# Designing a nanobody against a TusA family sulfurtransferase

The target is a bacterial sulfurtransferase of the TusA family.

Target sequence: MRKTLDCTGLQCPLPVAKTSMALRRLEPGDELEVVCTDPGSLSDIPTLAEDLGHTVVSATDEGDRQVFVIRVAG

Starting nanobody, numbered sequentially along the chain: QVQLVESGGGLVQAGGSLRLSCAASGAGALQVASTWFRQAPGKEREFVAAVLWFNDFKTYLPSVKGRFTISRDNAKNTVYLQMSSLKPEDTAVYYCGGLFQDEEDEDEYEFYWGQGTQVTVSS

The two are predicted to dock like this:
Amino acid sequence: MRKTLDCTGLQCPLPVAKTSMALRRLEPGDELEVVCTDPGSLSDIPTLAEDLGHTVVSATDEGDRQVFVIRVAG
Amino acid sequence: QVQLVESGGGLVQAGGSLRLSCAASGAGALQVASTWFRQAPGKEREFVAAVLWFNDFKTYLPSVKGRFTISRDNAKNTVYLQMSSLKPEDTAVYYCGGLFQDEEDEDEYEFYWGQGTQVTVSS
Repeated sequence: MRKTLDCTGLQCPLPVAKTSMALRRLEPGDELEVVCTDPGSLSDIPTLAEDLGHTVVSATDEGDRQVFVIRVAG
Repeated sequence: QVQLVESGGGLVQAGGSLRLSCAASGAGALQVASTWFRQAPGKEREFVAAVLWFNDFKTYLPSVKGRFTISRDNAKNTVYLQMSSLKPEDTAVYYCGGLFQDEEDEDEYEFYWGQGTQVTVSS
């Protein structure tokens, strides 16, 4: 299952806080798509996911926003 | 009601150190993050550091990374910002902030802010 978390327009620490809480609600193998506009998210979201032991499936910089896909570890 | 009280600001020479403290009261167990922001005269409020309470994940403004450390003491419900190698451009009012989860809606969050503490770094 993949769910989308919209963090557009949000500034630190909201994107990492919301991503952390959203990952807690998911089961192993689920994916979370996170959409951000804050430039700090390019580093913070992948780093958060890896510190929690999850997999960063993709990280895409679309210019005006960044899109991450995280797979929850089993 | 949530109340956040900063302390520890002051005047310090460049290269010096200060530790800011932020005591929280009235919050209960719904806090999800602690933050520090700063605002220099004529500038917008700028993010400085945050720590997530669930997993202790820390993030910093790039220009302060390596010089500032955020930490917390859950027993005292207090958050600290250790500042070292201070520069004149660090001069600002520093605000402690708390991000709290809504008790009824897990997707809703509220920010609370302290009154601010002045940090002045002389050259």

Every structure and every statement about binding here comes from computation, not from experiment.

## 1. N55H

Binder N55, in CDR2, hydrogen-bonds to target S20 and rests against target L52. Following N55H, the complex shows essentially unchanged predicted binding.

Histidine keeps the L52 contact but gives up the hydrogen bond, while binder F57 gains a contact with target D44. The changes may offset each other. The starting design remains the parent, the best design so far and the base for the next mutant.

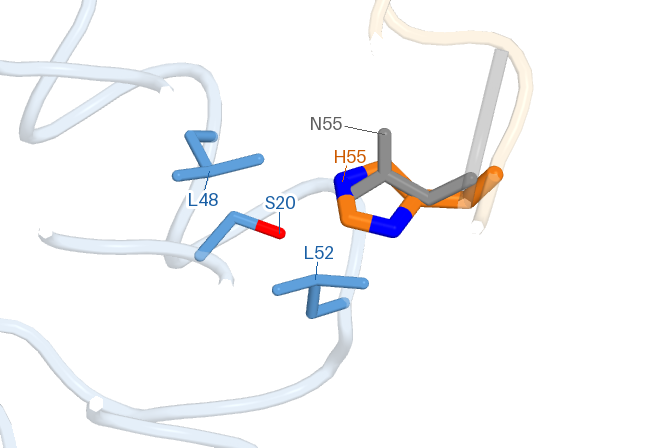
N55H beside target S20, L48 and L52, with the old side chain gray, the new one orange and target residues blue. Dashes in these pictures mark polar contacts in a single prediction; the description keeps to bonds found in a majority of the models.

## 2. F57I

Binder F57, also in CDR2, lies against target V16, T47, L48 and D51, all in helices. If you make F57I, predicted binding goes down sharply.

The mutant cannot be placed on the target with confidence, so there are no new contacts to read. A shorter, branched side chain probably cannot cover the surface that the flat ring spans. F57 stays.

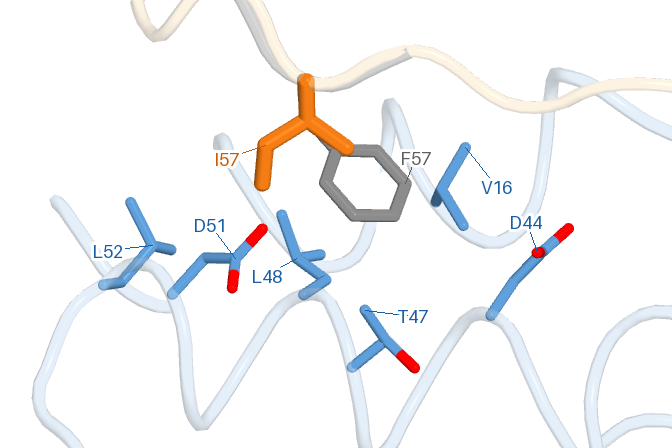
F57I laid onto the parent's pose, with target V16, D44, T47, L48, D51 and L52.

## 3. F57Y

This mutation adds a hydroxyl to the same ring, beside target V16, T47, L48 and D51. With F57Y, affinity is expected to decrease.

Tyrosine hydrogen-bonds to D51 but leaves T47. Binder N55 also loses target L52, and binder T59 loses its hydrogen bond to target D44. Accommodating the hydroxyl seems to shift CDR2, costing more than the new bond returns. The parent keeps phenylalanine.

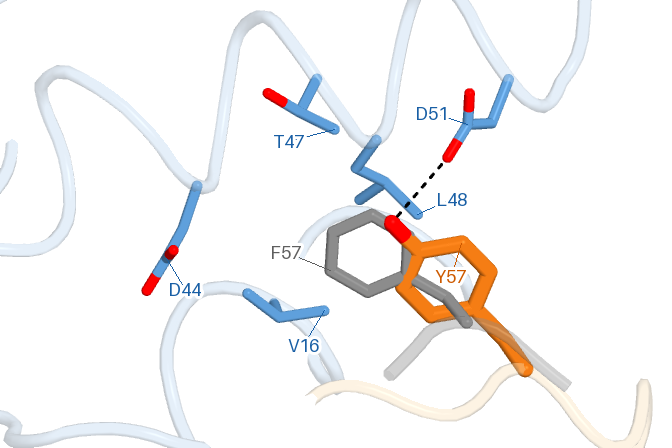
F57Y among target V16, D44, T47, L48 and D51.

## 4. F111I

Binder F111, in CDR3, has no consistent contact with the target. The F111I mutant is predicted to bind more tightly than the parent.

Isoleucine makes no consistent contact either, although binder T59 now packs against target D44. The effect may be indirect, through the way CDR3 sits, but the contacts do not settle it. F111I is carried forward.

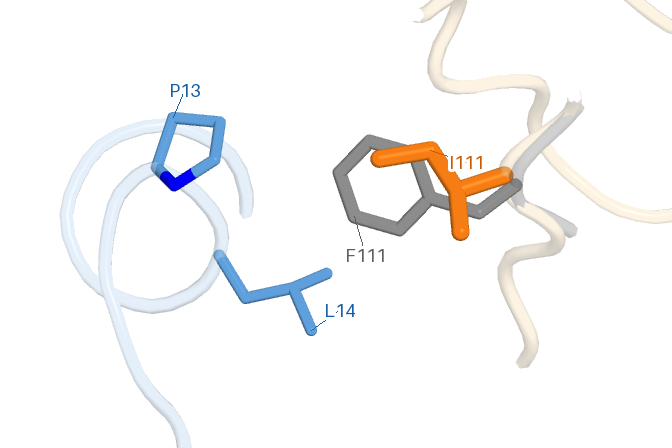
F111I near target P13 and L14.

## 5. E106P

Binder E106, in CDR3, lies against target R25 and forms a salt bridge with it. Following E106P, the complex shows about the same modelled binding.

Proline only grazes R25. The salt bridge apparently adds little, as is common for charge pairs exposed to water. The parent is unchanged.

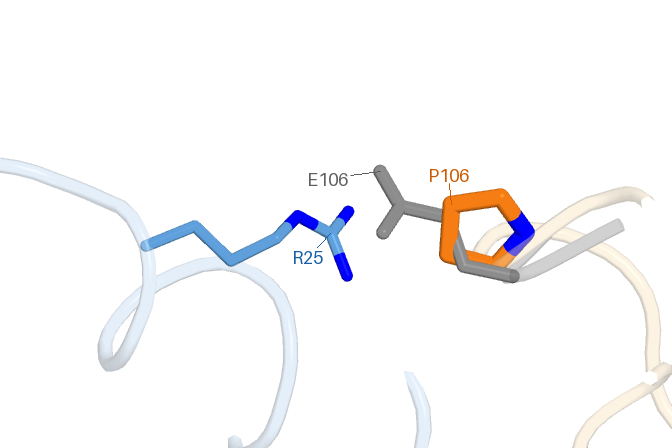
E106P beside target R25.

## 6. A33M

Binder A33, in CDR1, makes no lasting target contact. If you make A33M, predicted binding goes down.

Methionine reaches target P13 and A17, but other interactions disappear: binder T59 packing against target D44, binder Y109 against target L14, and a backbone hydrogen bond between binder D107 and target K18. The added bulk probably unsettles the surrounding fit, and alanine stays.

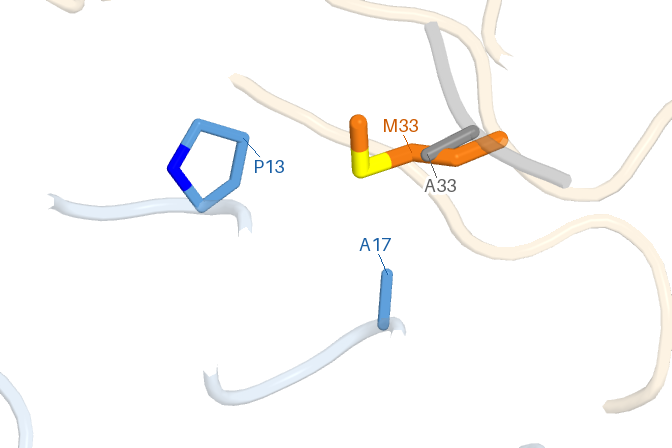
A33M with target P13 and A17.

## 7. F54D

Binder F54, in CDR2, leans on target R24. In the event of F54D, computed affinity stays about level.

Aspartate still touches R24 and adds a salt bridge. Arginine can partner either an aromatic ring or a carboxylate, and the exchange appears even. The parent keeps F54.

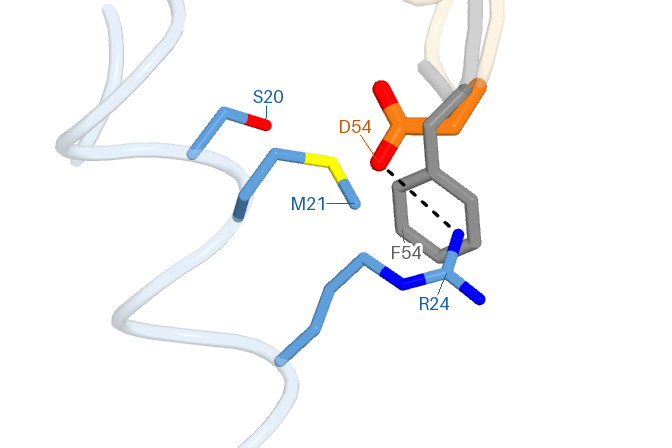
F54D near target S20, M21 and R24.

## 8. Y109I

Binder Y109, in CDR3, contacts target L14 and K18. The Y109I mutant is expected to bind more tightly than the parent.

Isoleucine keeps both contacts and adds target A17 and M21 along the same helix. Binder V32 gains target A17, binder L52 gains target L48, and binder Q101 gains target M21. Binder L99 leaves target L14, and binder D107 loses its backbone hydrogen bond with target K18. The compact hydrophobic side chain probably lets the helix nestle closer. Y109I joins F111I in the parent.

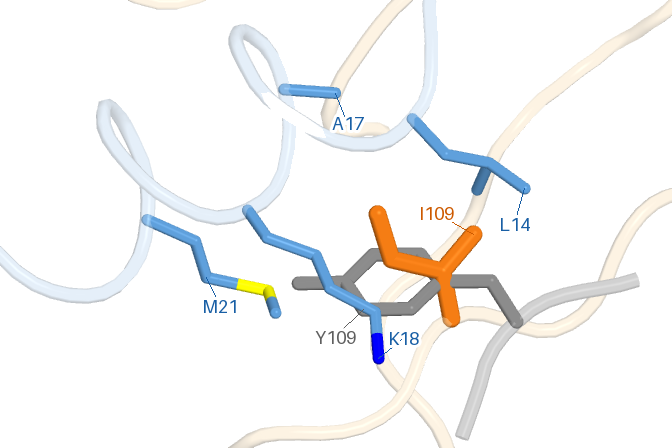
Y109I against target L14, A17, K18 and M21.

## 9. E104Y

Binder E104, in CDR3, does not engage the target consistently. Following E104Y, predicted binding is much the same.

Tyrosine finds no partner either, so this position likely lies outside the interface. The mutation is not kept.

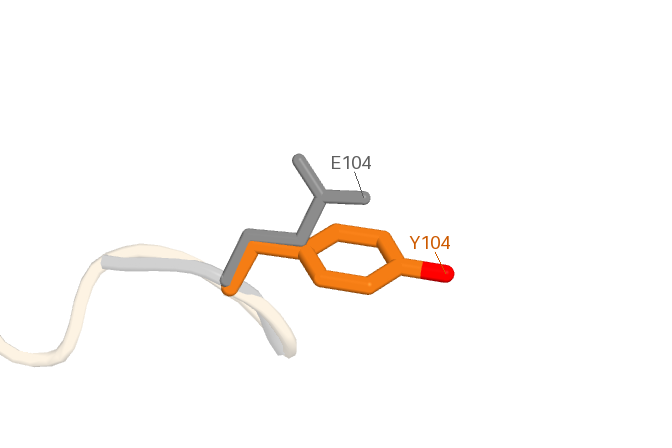
E104Y, with no target residue close enough to draw.

## 10. E106P

In the current parent, binder E106 meets target R25 through packing, a salt bridge and a backbone hydrogen bond. If you make E106P here, modelled binding stays put.

Proline retains only the packing, which again suggests that these polar interactions bring little net benefit. E106 remains.

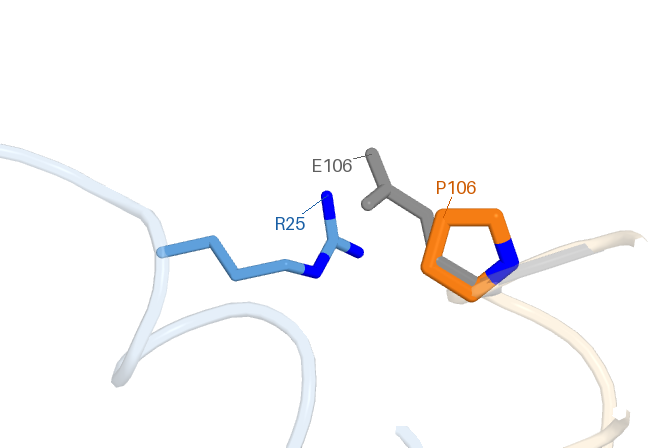
E106P next to target R25.

## 11. L30R

Binder L30, in CDR1, has no regular partner on the target. With L30R, affinity is expected to hold roughly steady.

Arginine has none either. Binder V32 loses target A17 and binder N55 loses its hydrogen bond to target S20, so neither interaction seems essential. The parent keeps L30.

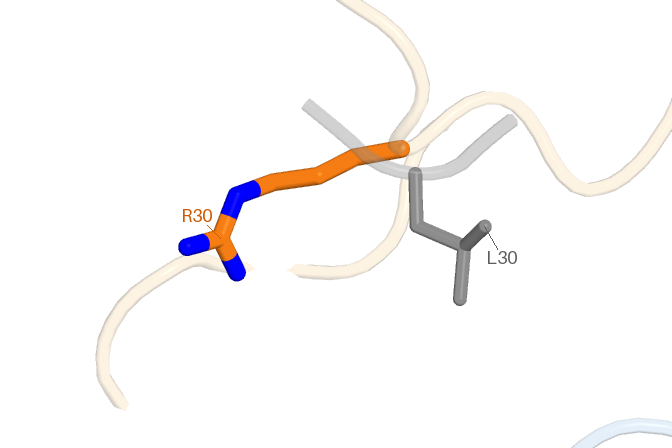
L30R, with no target residue near enough to show.

## 12. F54D

Binder F54 now touches target M21 as well as R24. The F54D mutant is predicted to bind about as well as the parent.

Aspartate trades the M21 contact for a salt bridge with R24. Binder V32 loses target A17, while binder D107 regains its backbone hydrogen bond with target K18. Gains and losses plausibly cancel, and F54 stays.

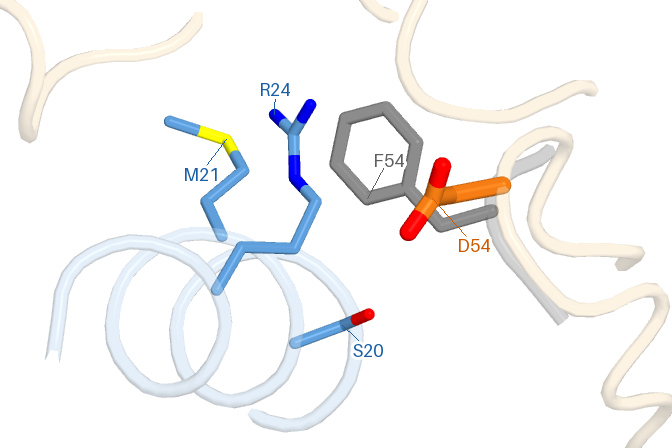
F54D alongside target S20, M21 and R24.

## 13. N55R

Binder N55 still hydrogen-bonds to target S20 and touches target L52. Following N55R, the complex shows weaker predicted binding.

Arginine keeps L52, leaves S20 and reaches target D51, forming a salt bridge and a hydrogen bond to its backbone. Binder D107 regains its bond with target K18, but binder F54 loses target M21. Histidine gave up S20 without penalty, so the likelier cost is fitting and immobilizing the long arginine. N55 is retained.

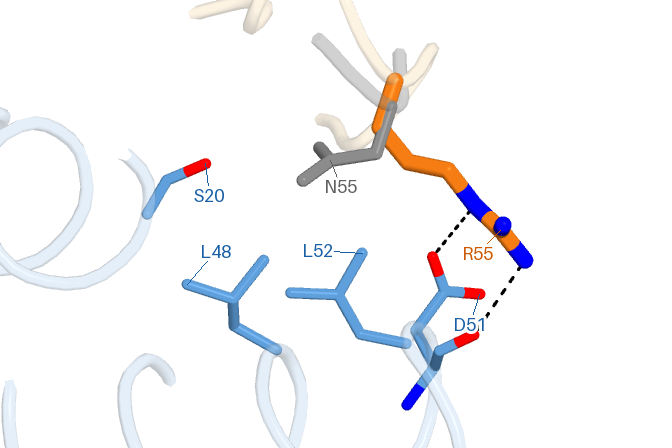
N55R with target S20, L48, D51 and L52.

## 14. E106D

This mutation shortens binder E106, the salt-bridge partner of target R25, while preserving its charge. If you make E106D, computed binding hardly moves.

Aspartate keeps the packing and backbone hydrogen bond with R25 but not the salt bridge, and binder D107 recovers its bond with target K18. As with proline, the bridge looks dispensable. The parent stands.

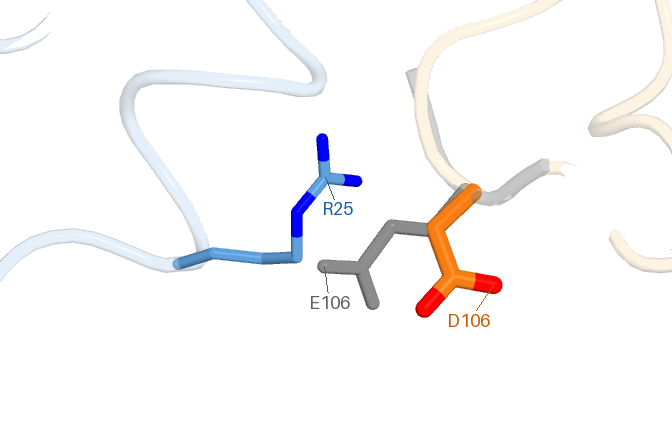
E106D beside target R25.

## 15. F54Q

A neutral amide replaces the ring of binder F54, which contacts target M21 and R24. In the event of F54Q, affinity is predicted to stay put.

Glutamine touches only R24. Binder V32 again loses target A17, and binder D107 bonds with target K18. Aromatic, acidic and neutral polar side chains all serve, which suggests a permissive rim position. F54 remains.

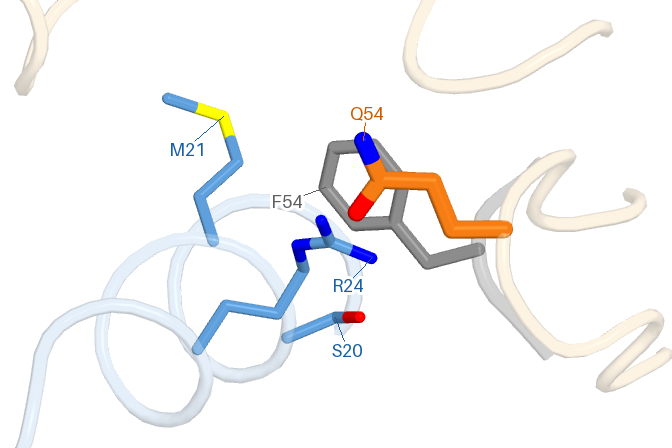
F54Q near target S20, M21 and R24.

## 16. A50I

Binder A50, in CDR2, sits against P13 in a target loop. The A50I mutant is expected to bind far more weakly than the parent.

Isoleucine touches target P13 and V16, but binder L52 loses V16. Binder N55 loses its hydrogen bond to target S20, though binder D107 gains one with target K18. The space probably suits a methyl group, and a branched side chain acts as a wedge. Alanine stays.

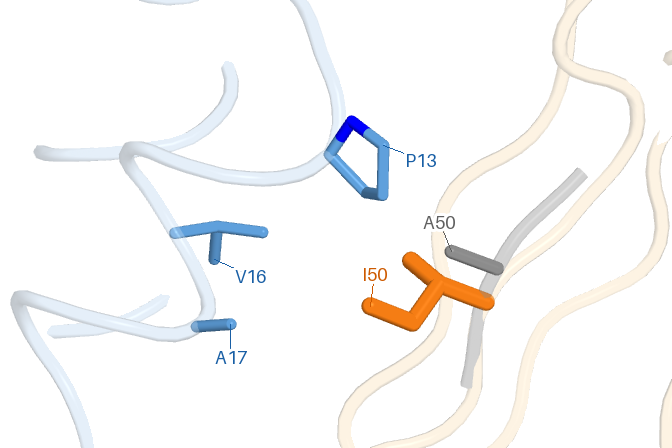
A50I with target P13, V16 and A17.

## 17. V32L

Binder V32, in CDR1, contacts target A17 and M21. Following V32L, the complex shows reduced binding in the prediction.

Leucine keeps only M21, which binder F54 and Q101 both lose. Binder L52 also leaves target L48, while binder L99 gains target P13. Other mutants shed the A17 contact harmlessly, so crowding around M21 is the likelier cause. V32 is retained.

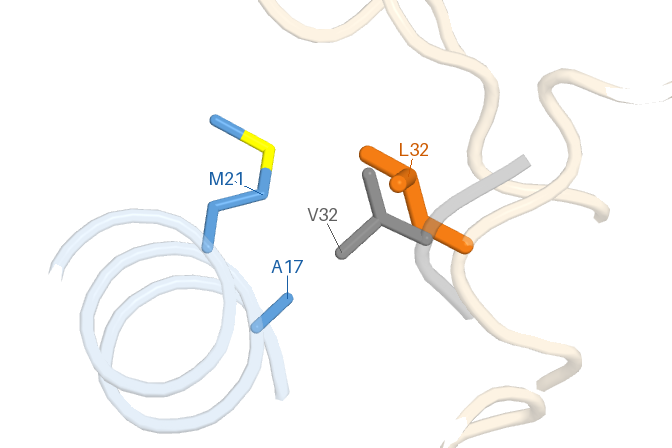
V32L against target A17 and M21.

## What this target wants from a binder

The best design carries F111I and Y109I, and its predicted binding is far better than that of the starting nanobody.

Final sequence: QVQLVESGGGLVQAGGSLRLSCAASGAGALQVASTWFRQAPGKEREFVAAVLWFNDFKTYLPSVKGRFTISRDNAKNTVYLQMSSLKPEDTAVYYCGGLFQDEEDEDEIEIYWGQGTQVTVSS

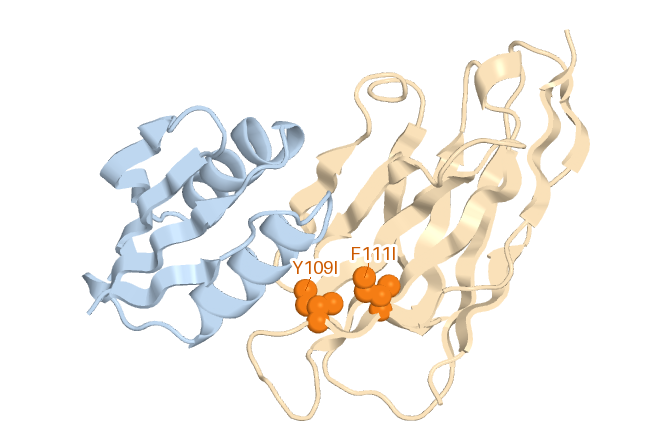
The final complex, with the target pale blue, the binder pale orange and binder I109 and I111 as orange spheres.

The predictions favor compact hydrophobic side chains along the target helix bearing L14, A17, K18 and M21. Binder I109 spans this face with V32 alongside, and in the final model binder I111 also touches target L14. Target P13 is surrounded by binder T35, F37, F47 and A50, of which only A50 is tested and appears to need a small side chain.

In CDR2, the models prefer phenylalanine at binder position 57, against target V16, D44, T47 and L48. Binder L52 packs nearby, and binder N55 and T59 hydrogen-bond to target S20 and D44, respectively. Acidic CDR3 residues pair with target K3, K18 and R25, although the charge at binder 106 seems optional. Binder positions 30, 54 and 104 also tolerate the changes tried.

The predictions argue against extra bulk at binder 32, 33 and especially 50, against arginine at 55, and against isoleucine or tyrosine at 57. On this surface they favor close packing over an added salt bridge or hydrogen bond.